# Tuning a minibinder against a cupin domain-containing protein

An isoleucine on a β-strand is the landmark of this site on a cupin domain-containing protein. Other hydrophobic side chains lie nearby, along with a mixture of acidic and basic ones. Everything said here about structures and binding is calculated, with no measurement behind it.

Target sequence: MTVRKVTDFINGWFIGNFEPTMLKTSAFEASIKNYQSGAEENKHLHKVAEEITVVINGVVSFNDIIFKSGDIIHVSAGEIVKFRCLEKATTVVIKIPCVKGDKYEVNSS

Starting 65-residue minibinder: NPPSKFEKFLEILLRRAKTDEDRRQARLILRLVRKGKLSDEQAKEFIRNLAERMGEGELFDAFFQ

In silico complex, binder last:
Amino acid sequence: MTVRKVTDFINGWFIGNFEPTMLKTSAFEASIKNYQSGAEENKHLHKVAEEITVVINGVVSFNDIIFKSGDIIHVSAGEIVKFRCLEKATTVVIKIPCVKGDKYEVNSS
Amino acid sequence: NPPSKFEKFLEILLRRAKTDEDRRQARLILRLVRKGKLSDEQAKEFIRNLAERMGEGELFDAFFQ
Repeated sequence: MTVRKVTDFINGWFIGNFEPTMLKTSAFEASIKNYQSGAEENKHLHKVAEEITVVINGVVSFNDIIFKSGDIIHVSAGEIVKFRCLEKATTVVIKIPCVKGDKYEVNSS
Repeated sequence: NPPSKFEKFLEILLRRAKTDEDRRQARLILRLVRKGKLSDEQAKEFIRNLAERMGEGELFDAFFQ
């Protein structure tokens, strides 16, 4: 049995094809994310990976739709999303497969 | 305090909503507006998006022109 803390990992990514990791695999990657109110990401897409986000606590938005604790968001490959944290939040993110350099920013209009 | 223009329009959307999800979104936006968690621009974006999903885009345009 090996025990670590989320803070031991880069940006909360604790499984995937990178270092550090709890389990090296290219099948998927997983993270725990903590956001402060006002944190945001520009519009982006993933060309290959699909993304599942579980909201553990707090309030977030994807494409101006608001989600809270217990909500699960599936983003398909090629789907453009804009993320904002509206109230301090914790999420679990899974991306399948684990692909390096698959995130592409999109111009906002 | 009198309700803001955003709060007034959200109350209209709440009364016009036909699904539980649209009501949930309206209530979530309303809560954030009341708590001062959204800039005017952010509030308008969330409200426009909800109105459009509800088929009320013309009502939004008329109210906020």

That isoleucine is the target's Ile66, and the binder approaches it with its second and third helices. Each step mutates the baseline, meaning the best design so far. Mutated residues are always the binder's, and their contact partners are the target's.

## Step 1: positions 38 and 45

Phenylalanine goes in place of Leu38, a loop residue that grazes the target's Leu86, and aspartate in place of Glu45, which lies against Asp64 from helix 3 and forms a salt bridge with Arg84.

Predicted binding is essentially unchanged, so the baseline stays. Phe38 packs against Leu86, while the shorter Asp45 loses the bridge and nearly leaves Asp64. The effects may cancel, or both may be small.

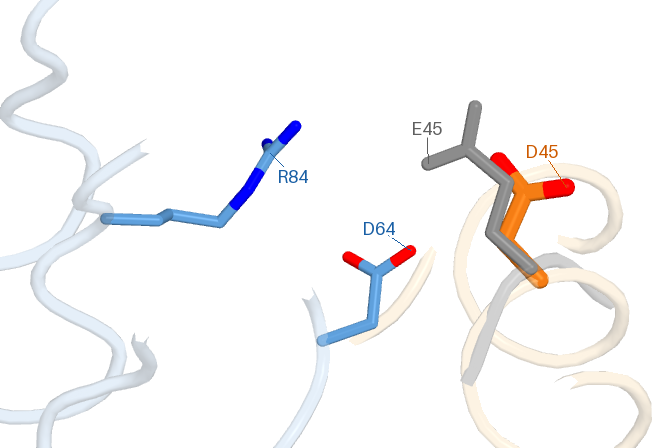
Aspartate in place of Glu45 near Asp64 and Arg84, with the old side chain gray, the new one orange and target residues blue. Each close-up shows one of several predicted models, with close polar atoms joined by dashes; the discussion ignores those that don't recur across predictions.

## Step 2: position 42

This step puts glutamate in place of Gln42, a helix 3 residue that only brushes the target's Arg84.

The variant ranks about level and is not kept. Glu42 makes the same marginal contact and forms no salt bridge, a reminder that opposite charges need suitable geometry to pair.

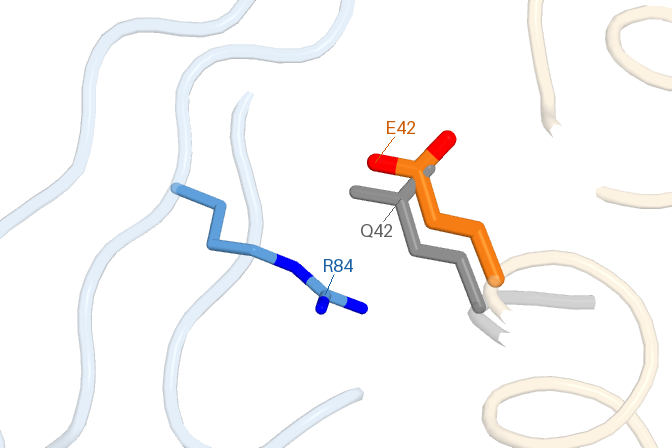
Glutamate in place of Gln42, beside the target's Arg84.

## Step 3: positions 28 and 32

Helix 2 receives tryptophan in place of Leu28, which rests on the target's Ile66 and Lys68, and tyrosine in place of Leu32, which rests on Leu86 and Glu87.

The modelled interface is no better or worse, and both leucines stay. Both rings reach Val59, and Tyr32 adds contact with Ile66 and a hydrogen bond to Glu87. These extra contacts bring no evident benefit.

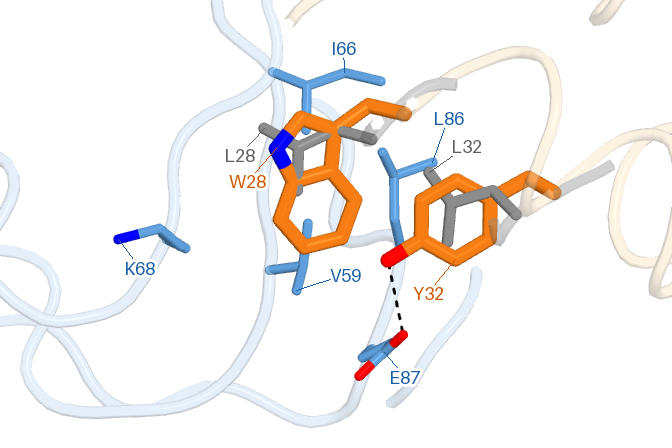
Tryptophan in place of Leu28 and tyrosine in place of Leu32, with the target's Val59, Ile66, Lys68, Leu86 and Glu87.

## Step 4: positions 29 and 49

The mutations are alanine in place of Ile29, on helix 2 at the fringe of the target's Ile66, and serine in place of Asn49, on helix 3 against Asp64.

The ranking hardly moves, nor does the baseline. Ala29 still skims Ile66, Ser49 lightly touches Asn63 and Asp64, and the binder's Leu32 now meets Ile66. Neither original side chain seems essential.

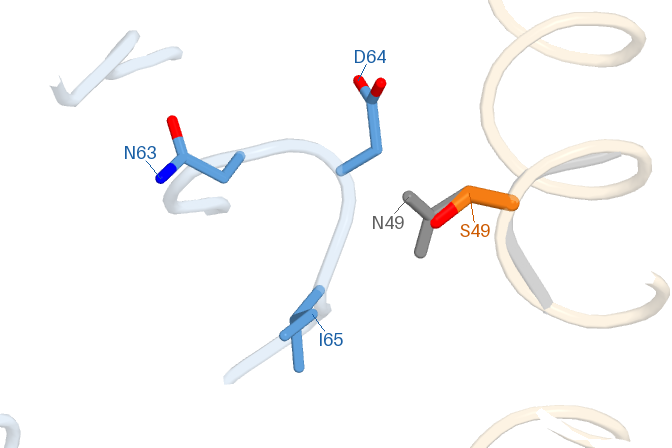
Serine in place of Asn49, near the target's Asn63, Asp64 and Ile65.

## Step 5: positions 28 and 29

Tryptophan in place of Leu28 returns, now with methionine in place of Ile29. The leucine lies on the target's Ile66 and Lys68, and the isoleucine just reaches Ile66.

This pair ranks worse and is dropped. No reliable pose emerges, so contacts cannot explain why. Since Trp28 is tolerated in step 3, the trouble may lie in Met29 or in the combination.

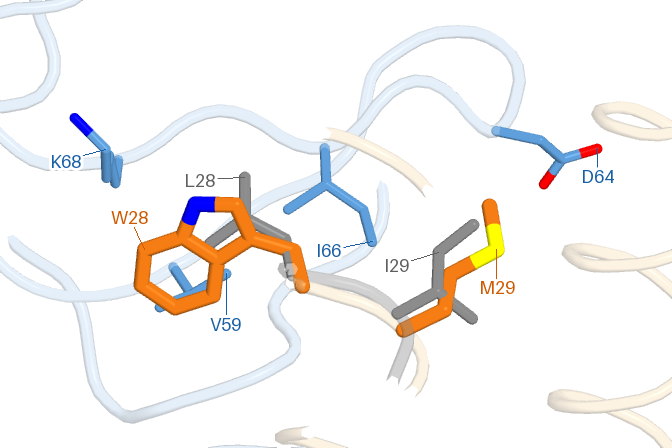
Tryptophan in place of Leu28 and methionine in place of Ile29, with the target's Val59, Asp64, Ile66 and Lys68.

## Step 6: position 46

Next comes arginine in place of Phe46, whose ring extends from helix 3 over the target's Ser61, Asp64, Ile66 and Leu86.

Predicted binding is sharply reduced, and Phe46 stays. The binder has no trustworthy placement. A flexible, charged side chain is probably a poor substitute for a flat ring on this partly hydrophobic patch, even with Asp64 nearby.

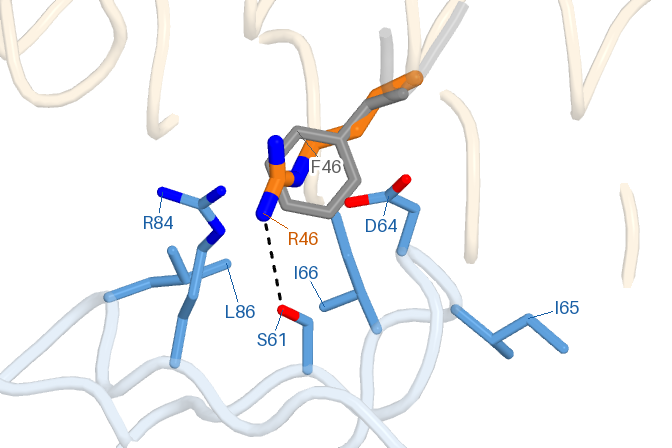
Arginine in place of Phe46, with the target's Ser61, Asp64, Ile66 and Leu86.

## Step 7: positions 37 and 45

Leucine goes in place of Lys37, a loop residue in faint contact with the target's Leu86 and Glu87. Glutamine goes in place of Glu45, which bridges to Arg84 but sits close to the like-charged Asp64.

Predicted binding is about the same, and neither mutation is retained. Leu37 packs against Glu87, and Gln45 hydrogen-bonds to Asp64. Relieving the repulsion may simply offset losing the bridge.

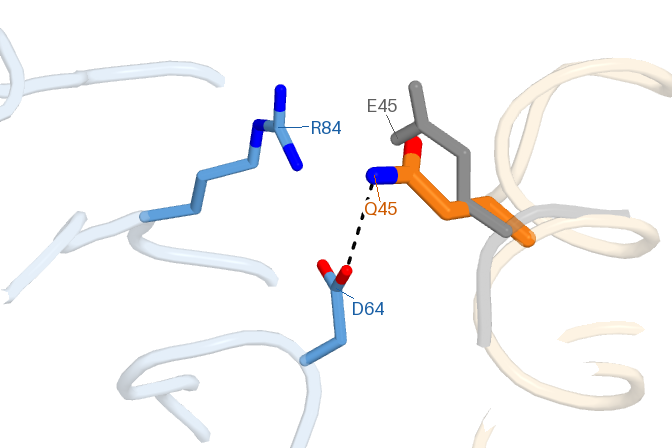
Glutamine in place of Glu45, with the target's Asp64 and Arg84.

## Step 8: positions 28 and 37

Here we have methionine in place of Leu28, over the target's Ile66 and Lys68, and arginine in place of Lys37, just within reach of Leu86 and Glu87.

The modelled interface improves, making this the baseline. Met28 keeps the leucine's partners, while Arg37 lies against Glu87 and forms a salt bridge with it. That bridge is a plausible reason, although the mutations are not tested separately.

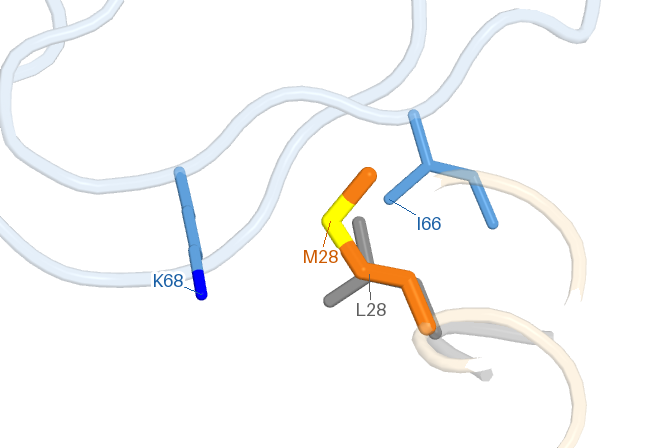
Methionine in place of Leu28, with the target's Ile66 and Lys68.

## Step 9: positions 24 and 35

Helix 2 takes tyrosine in place of Arg24 and methionine in place of Lys35. The old residues form salt bridges with the target's Asp71 and Glu87, respectively.

The pair is computed to be unfavorable and is discarded. Tyr24 leans on Lys68, Met35 scarcely reaches Glu87, and the binder's Met28 shifts from Lys68 to Val59. The new packing apparently cannot make up for the lost charge pairing.

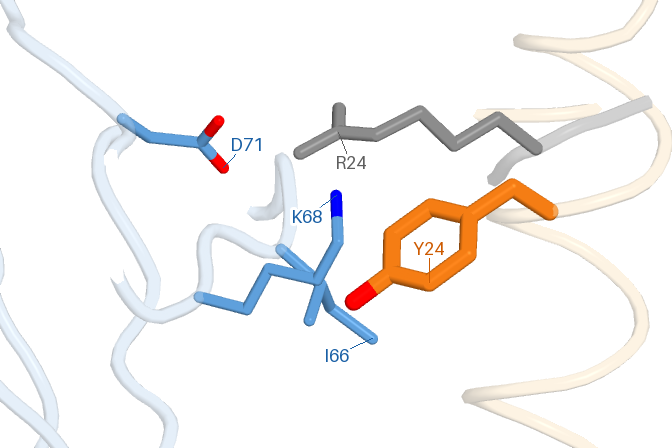
Tyrosine in place of Arg24, with the target's Ile66, Lys68 and Asp71.

## Step 10: positions 29 and 49

Methionine in place of Ile29 is combined with serine in place of Asn49. In this baseline, the old residues pack against the target's Ile66 and Asp64, respectively.

The design ranks better, and both mutations carry forward. Their partners remain the same, so the contacts offer no clear explanation. Met29 is also part of the setback in step 5, which suggests that its effect depends on the surrounding residues.

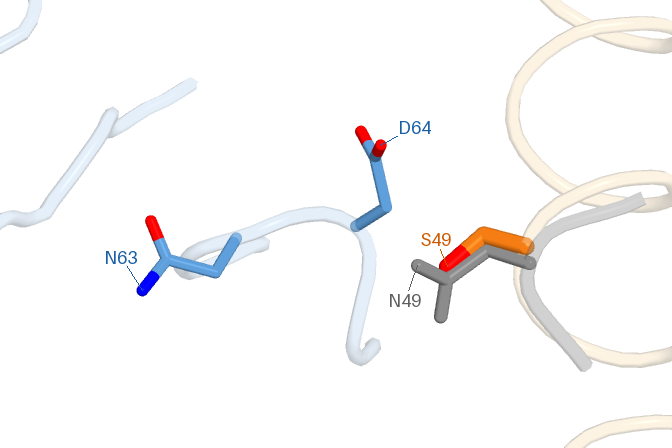
Serine in place of Asn49, beside the target's Asn63 and Asp64.

## Step 11: position 42

The mutation is leucine in place of Gln42, which in this baseline only skims the target's Glu40.

Predicted binding is improved, so Leu42 joins the baseline. It packs against Arg84. Elsewhere on the binder, Glu45 settles against Asp64 and Arg37 loses its packing on Glu87. Arginine has a hydrocarbon stem and a flat head, either of which may offer leucine a useful surface.

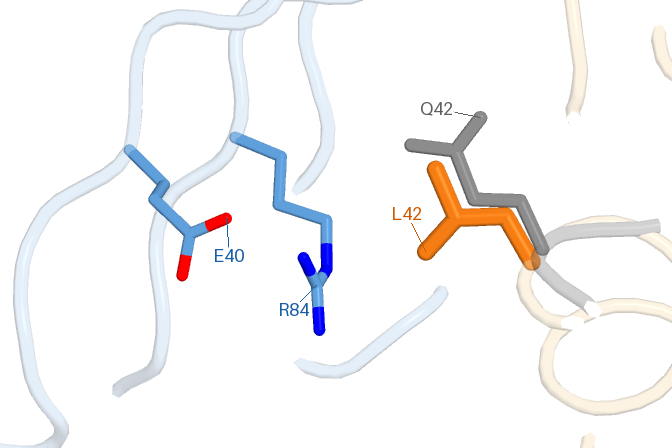
Leucine in place of Gln42, with the target's Glu40 and Arg84.

## Step 12: positions 25 and 32

Glutamate goes in place of Gln25, a helix 2 residue that packs on the target's Ile66 and hydrogen-bonds to its backbone. Threonine goes in place of Leu32, which lies against Glu87.

The variant ranks far worse and is rejected. Its pose is too uncertain to read. Glutamate lacks glutamine's hydrogen bond donor, and threonine is shorter and less suited to a helix than leucine, so either could be responsible.

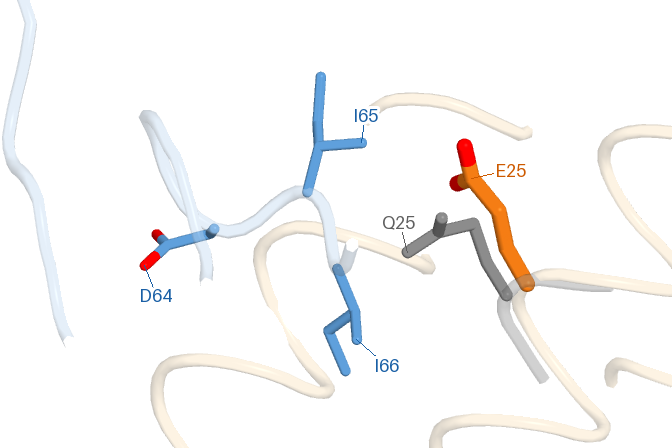
Glutamate in place of Gln25, laid onto the earlier design's pose, with the target's Asp64, Ile65 and Ile66.

## Step 13: positions 25 and 53

This time it is lysine in place of Gln25, the partner of the target's Ile66 backbone, and isoleucine in place of Arg53, on helix 3. That arginine now only grazes Asn63, Asp64 and Ile65.

Predicted binding is greatly reduced, and the baseline holds. No dependable pose is found. Lysine can donate hydrogen bonds but may not match the amide's geometry, and the loss of Arg53 could also contribute.

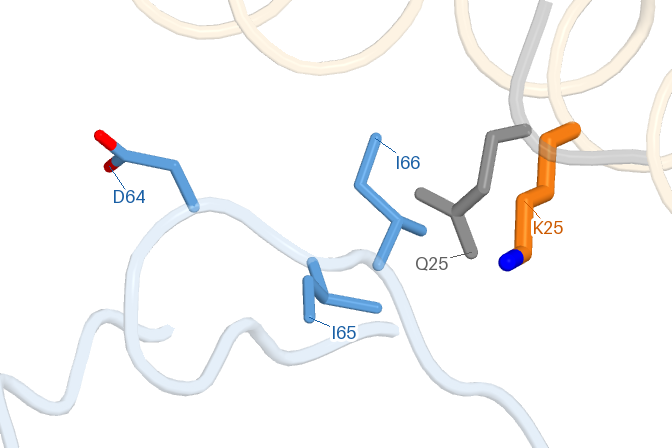
Lysine in place of Gln25, with the target's Asp64, Ile65 and Ile66.

## Step 14: positions 42 and 53

Helix 3 gets glutamate in place of both Leu42, which packs on the target's Arg84, and Arg53, which brushes Asn63, Asp64 and Ile65.

The modelled interface deteriorates badly, so neither is kept. Glu42 hardly reaches Arg84, and Glu53 has no lasting contact. Glutamate only matches glutamine at position 42 in step 2, so it probably forfeits the leucine's advantage. Reversing the charge near Asp64 may add to the cost.

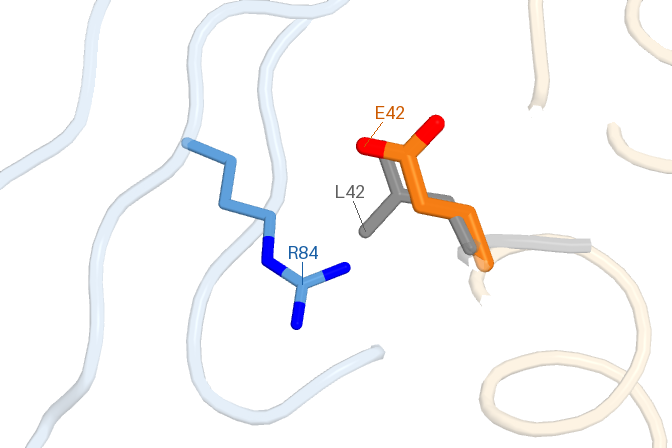
Glutamate in place of Leu42, beside the target's Arg84.

## Step 15: positions 24 and 38

Leucine in place of Arg24, the salt bridge partner of the target's Asp71, comes with valine in place of Leu38, which grazes Leu86.

These mutations are computed to be strongly unfavorable and are left behind. Leu24 rests on Lys68, and Val38 makes no steady contact. The binder's Leu32 and Leu42 reach Leu86 and Met28 trades Lys68 for Val59, but Lys35 loses its bridge to Glu87. As in step 9, the broken bridges to Asp71 and Glu87 are likely culprits.

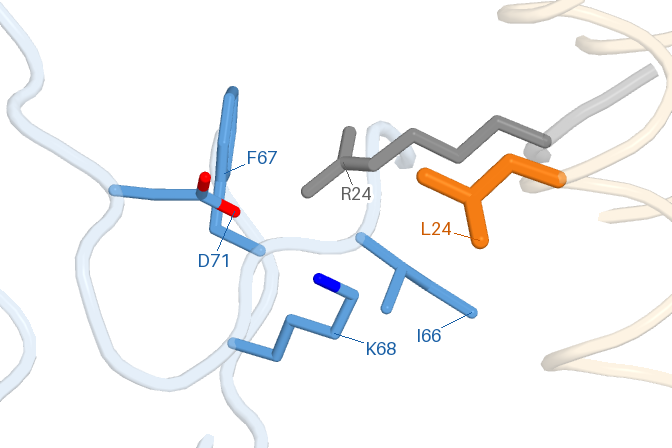
Leucine in place of Arg24, with the target's Ile66, Phe67, Lys68 and Asp71.

## Step 16: positions 29 and 37

This step tries tryptophan in place of Met29, which lies on the target's Ile66, and asparagine in place of Arg37, which bridges to Glu87.

It ranks much worse, leaving the baseline as it is. Trp29 spans Ile66 and Leu86, but Asn37 loses touch with the target. On helix 3, Leu42 leaves Arg84, Glu45 stops packing on Asp64, and Phe46 swaps Ser61 for Arg84. The missing bridge, displacement by the bulky ring, or both could account for this.

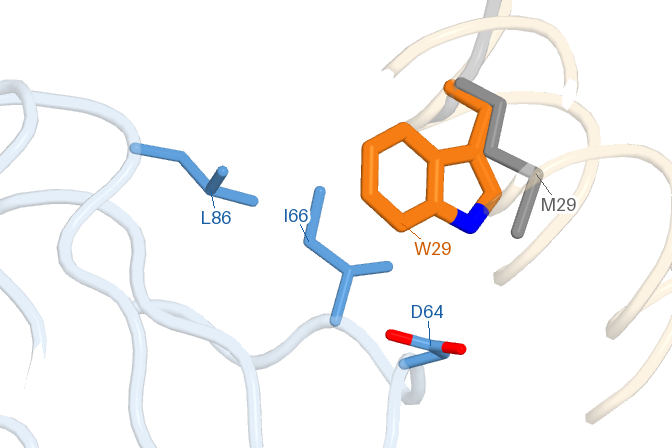
Tryptophan in place of Met29, with the target's Asp64, Ile66 and Leu86.

## Step 17: position 46

The single mutation is alanine in place of Phe46, whose ring covers the target's Ser61, Asp64, Ile66 and Leu86.

Predicted binding is severely reduced, and the phenylalanine remains. The variant cannot be placed with confidence. With both a small nonpolar residue and a long charged one faring badly here, the ring's hydrophobic bulk appears to anchor the interface.

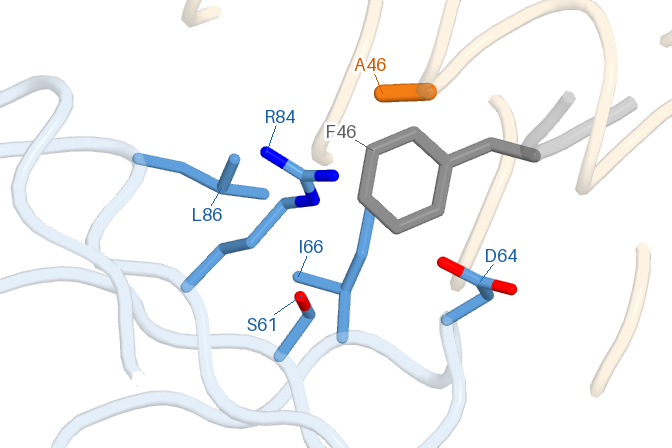
Alanine in place of Phe46, with the target's Ser61, Asp64, Ile66, Arg84 and Leu86.

## Step 18: position 25

Now tryptophan goes in place of Gln25, which contacts the target's Ile66 through packing and a backbone hydrogen bond.

The design ranks far worse and is set aside, again without a credible pose. Unlike steps 12 and 13, this one isolates position 25. All of them fit the idea that the target's backbone needs a neutral amide of glutamine's size and reach.

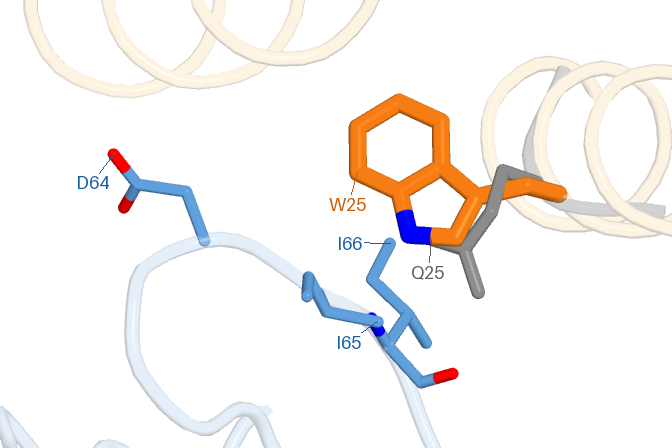
Tryptophan in place of Gln25, laid onto the earlier design's pose, with the target's Asp64, Ile65 and Ile66.

## Step 19: positions 21 and 45

Methionine goes in place of Glu21, a helix 2 residue with no steady target contact. Arginine goes in place of Glu45, which sits against the target's Asp64 and bridges to Arg84.

The modelled interface improves, and this becomes the baseline. Met21 also stays clear of the target, while Arg45 forms a salt bridge with Asp64 despite the nearby like charge of Arg84. The binder's Arg37 regains its packing on Glu87, and Phe46 loses Ile66. Variants with aspartate or glutamine at 45 bring no gain, so pairing with Asp64 is a likely reason, though Met21 may contribute.

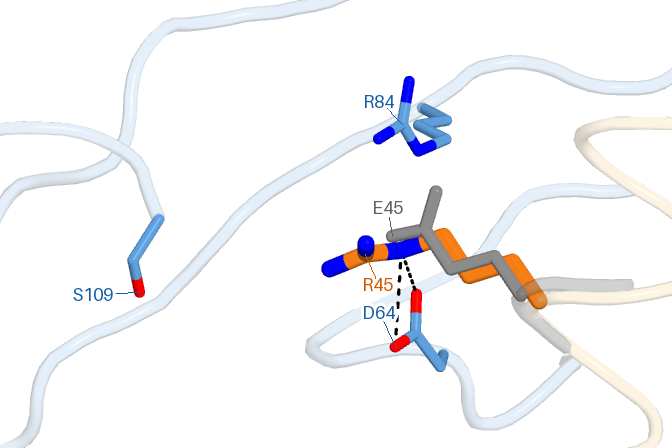
Arginine in place of Glu45, with the target's Asp64, Arg84 and Ser109.

## What this target wants from a binder

The design from step 19 is the best overall, ranking far better than the start with a confidently predicted interface. It carries the mutations to Met21, Met28, Met29, Arg37, Leu42, Arg45 and Ser49.

Final sequence: NPPSKFEKFLEILLRRAKTDMDRRQARMMLRLVRKGRLSDELAKRFIRSLAERMGEGELFDAFFQ

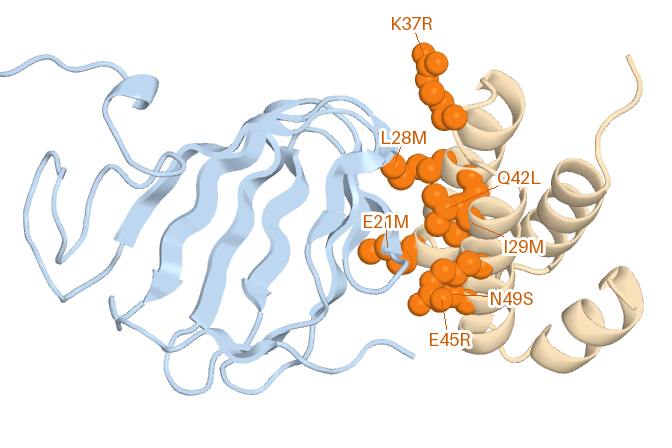
The final complex, with the target pale blue, the binder pale orange and side chains that differ from the start as orange spheres.

The predictions most clearly favor keeping two binder residues. Phe46 supplies a ring over the target's Ser61, Asp64 and Leu86, and Gln25 supplies an amide for the backbone of Ile66. Around Ile66 they favor moderately sized nonpolar side chains: Met28, Met29 and Leu32. Against the target's Arg84, leucine at position 42 does better than glutamine, while glutamate offers no gain.

They also favor positive charges facing the target's acids, with Arg24 at Asp71, Lys35 and Arg37 at Glu87, and Arg45 at Asp64, which the small Ser49 also touches. This evidence comes from paired mutations, so each bridge's individual worth is uncertain.

By the same predictions, avoid shrinking or charging position 46, replacing the amide at 25, or trading salt bridges for extra packing. Larger aromatics at 28, 29, 32 or 38 can add contacts, but no variant carrying them improves predicted binding.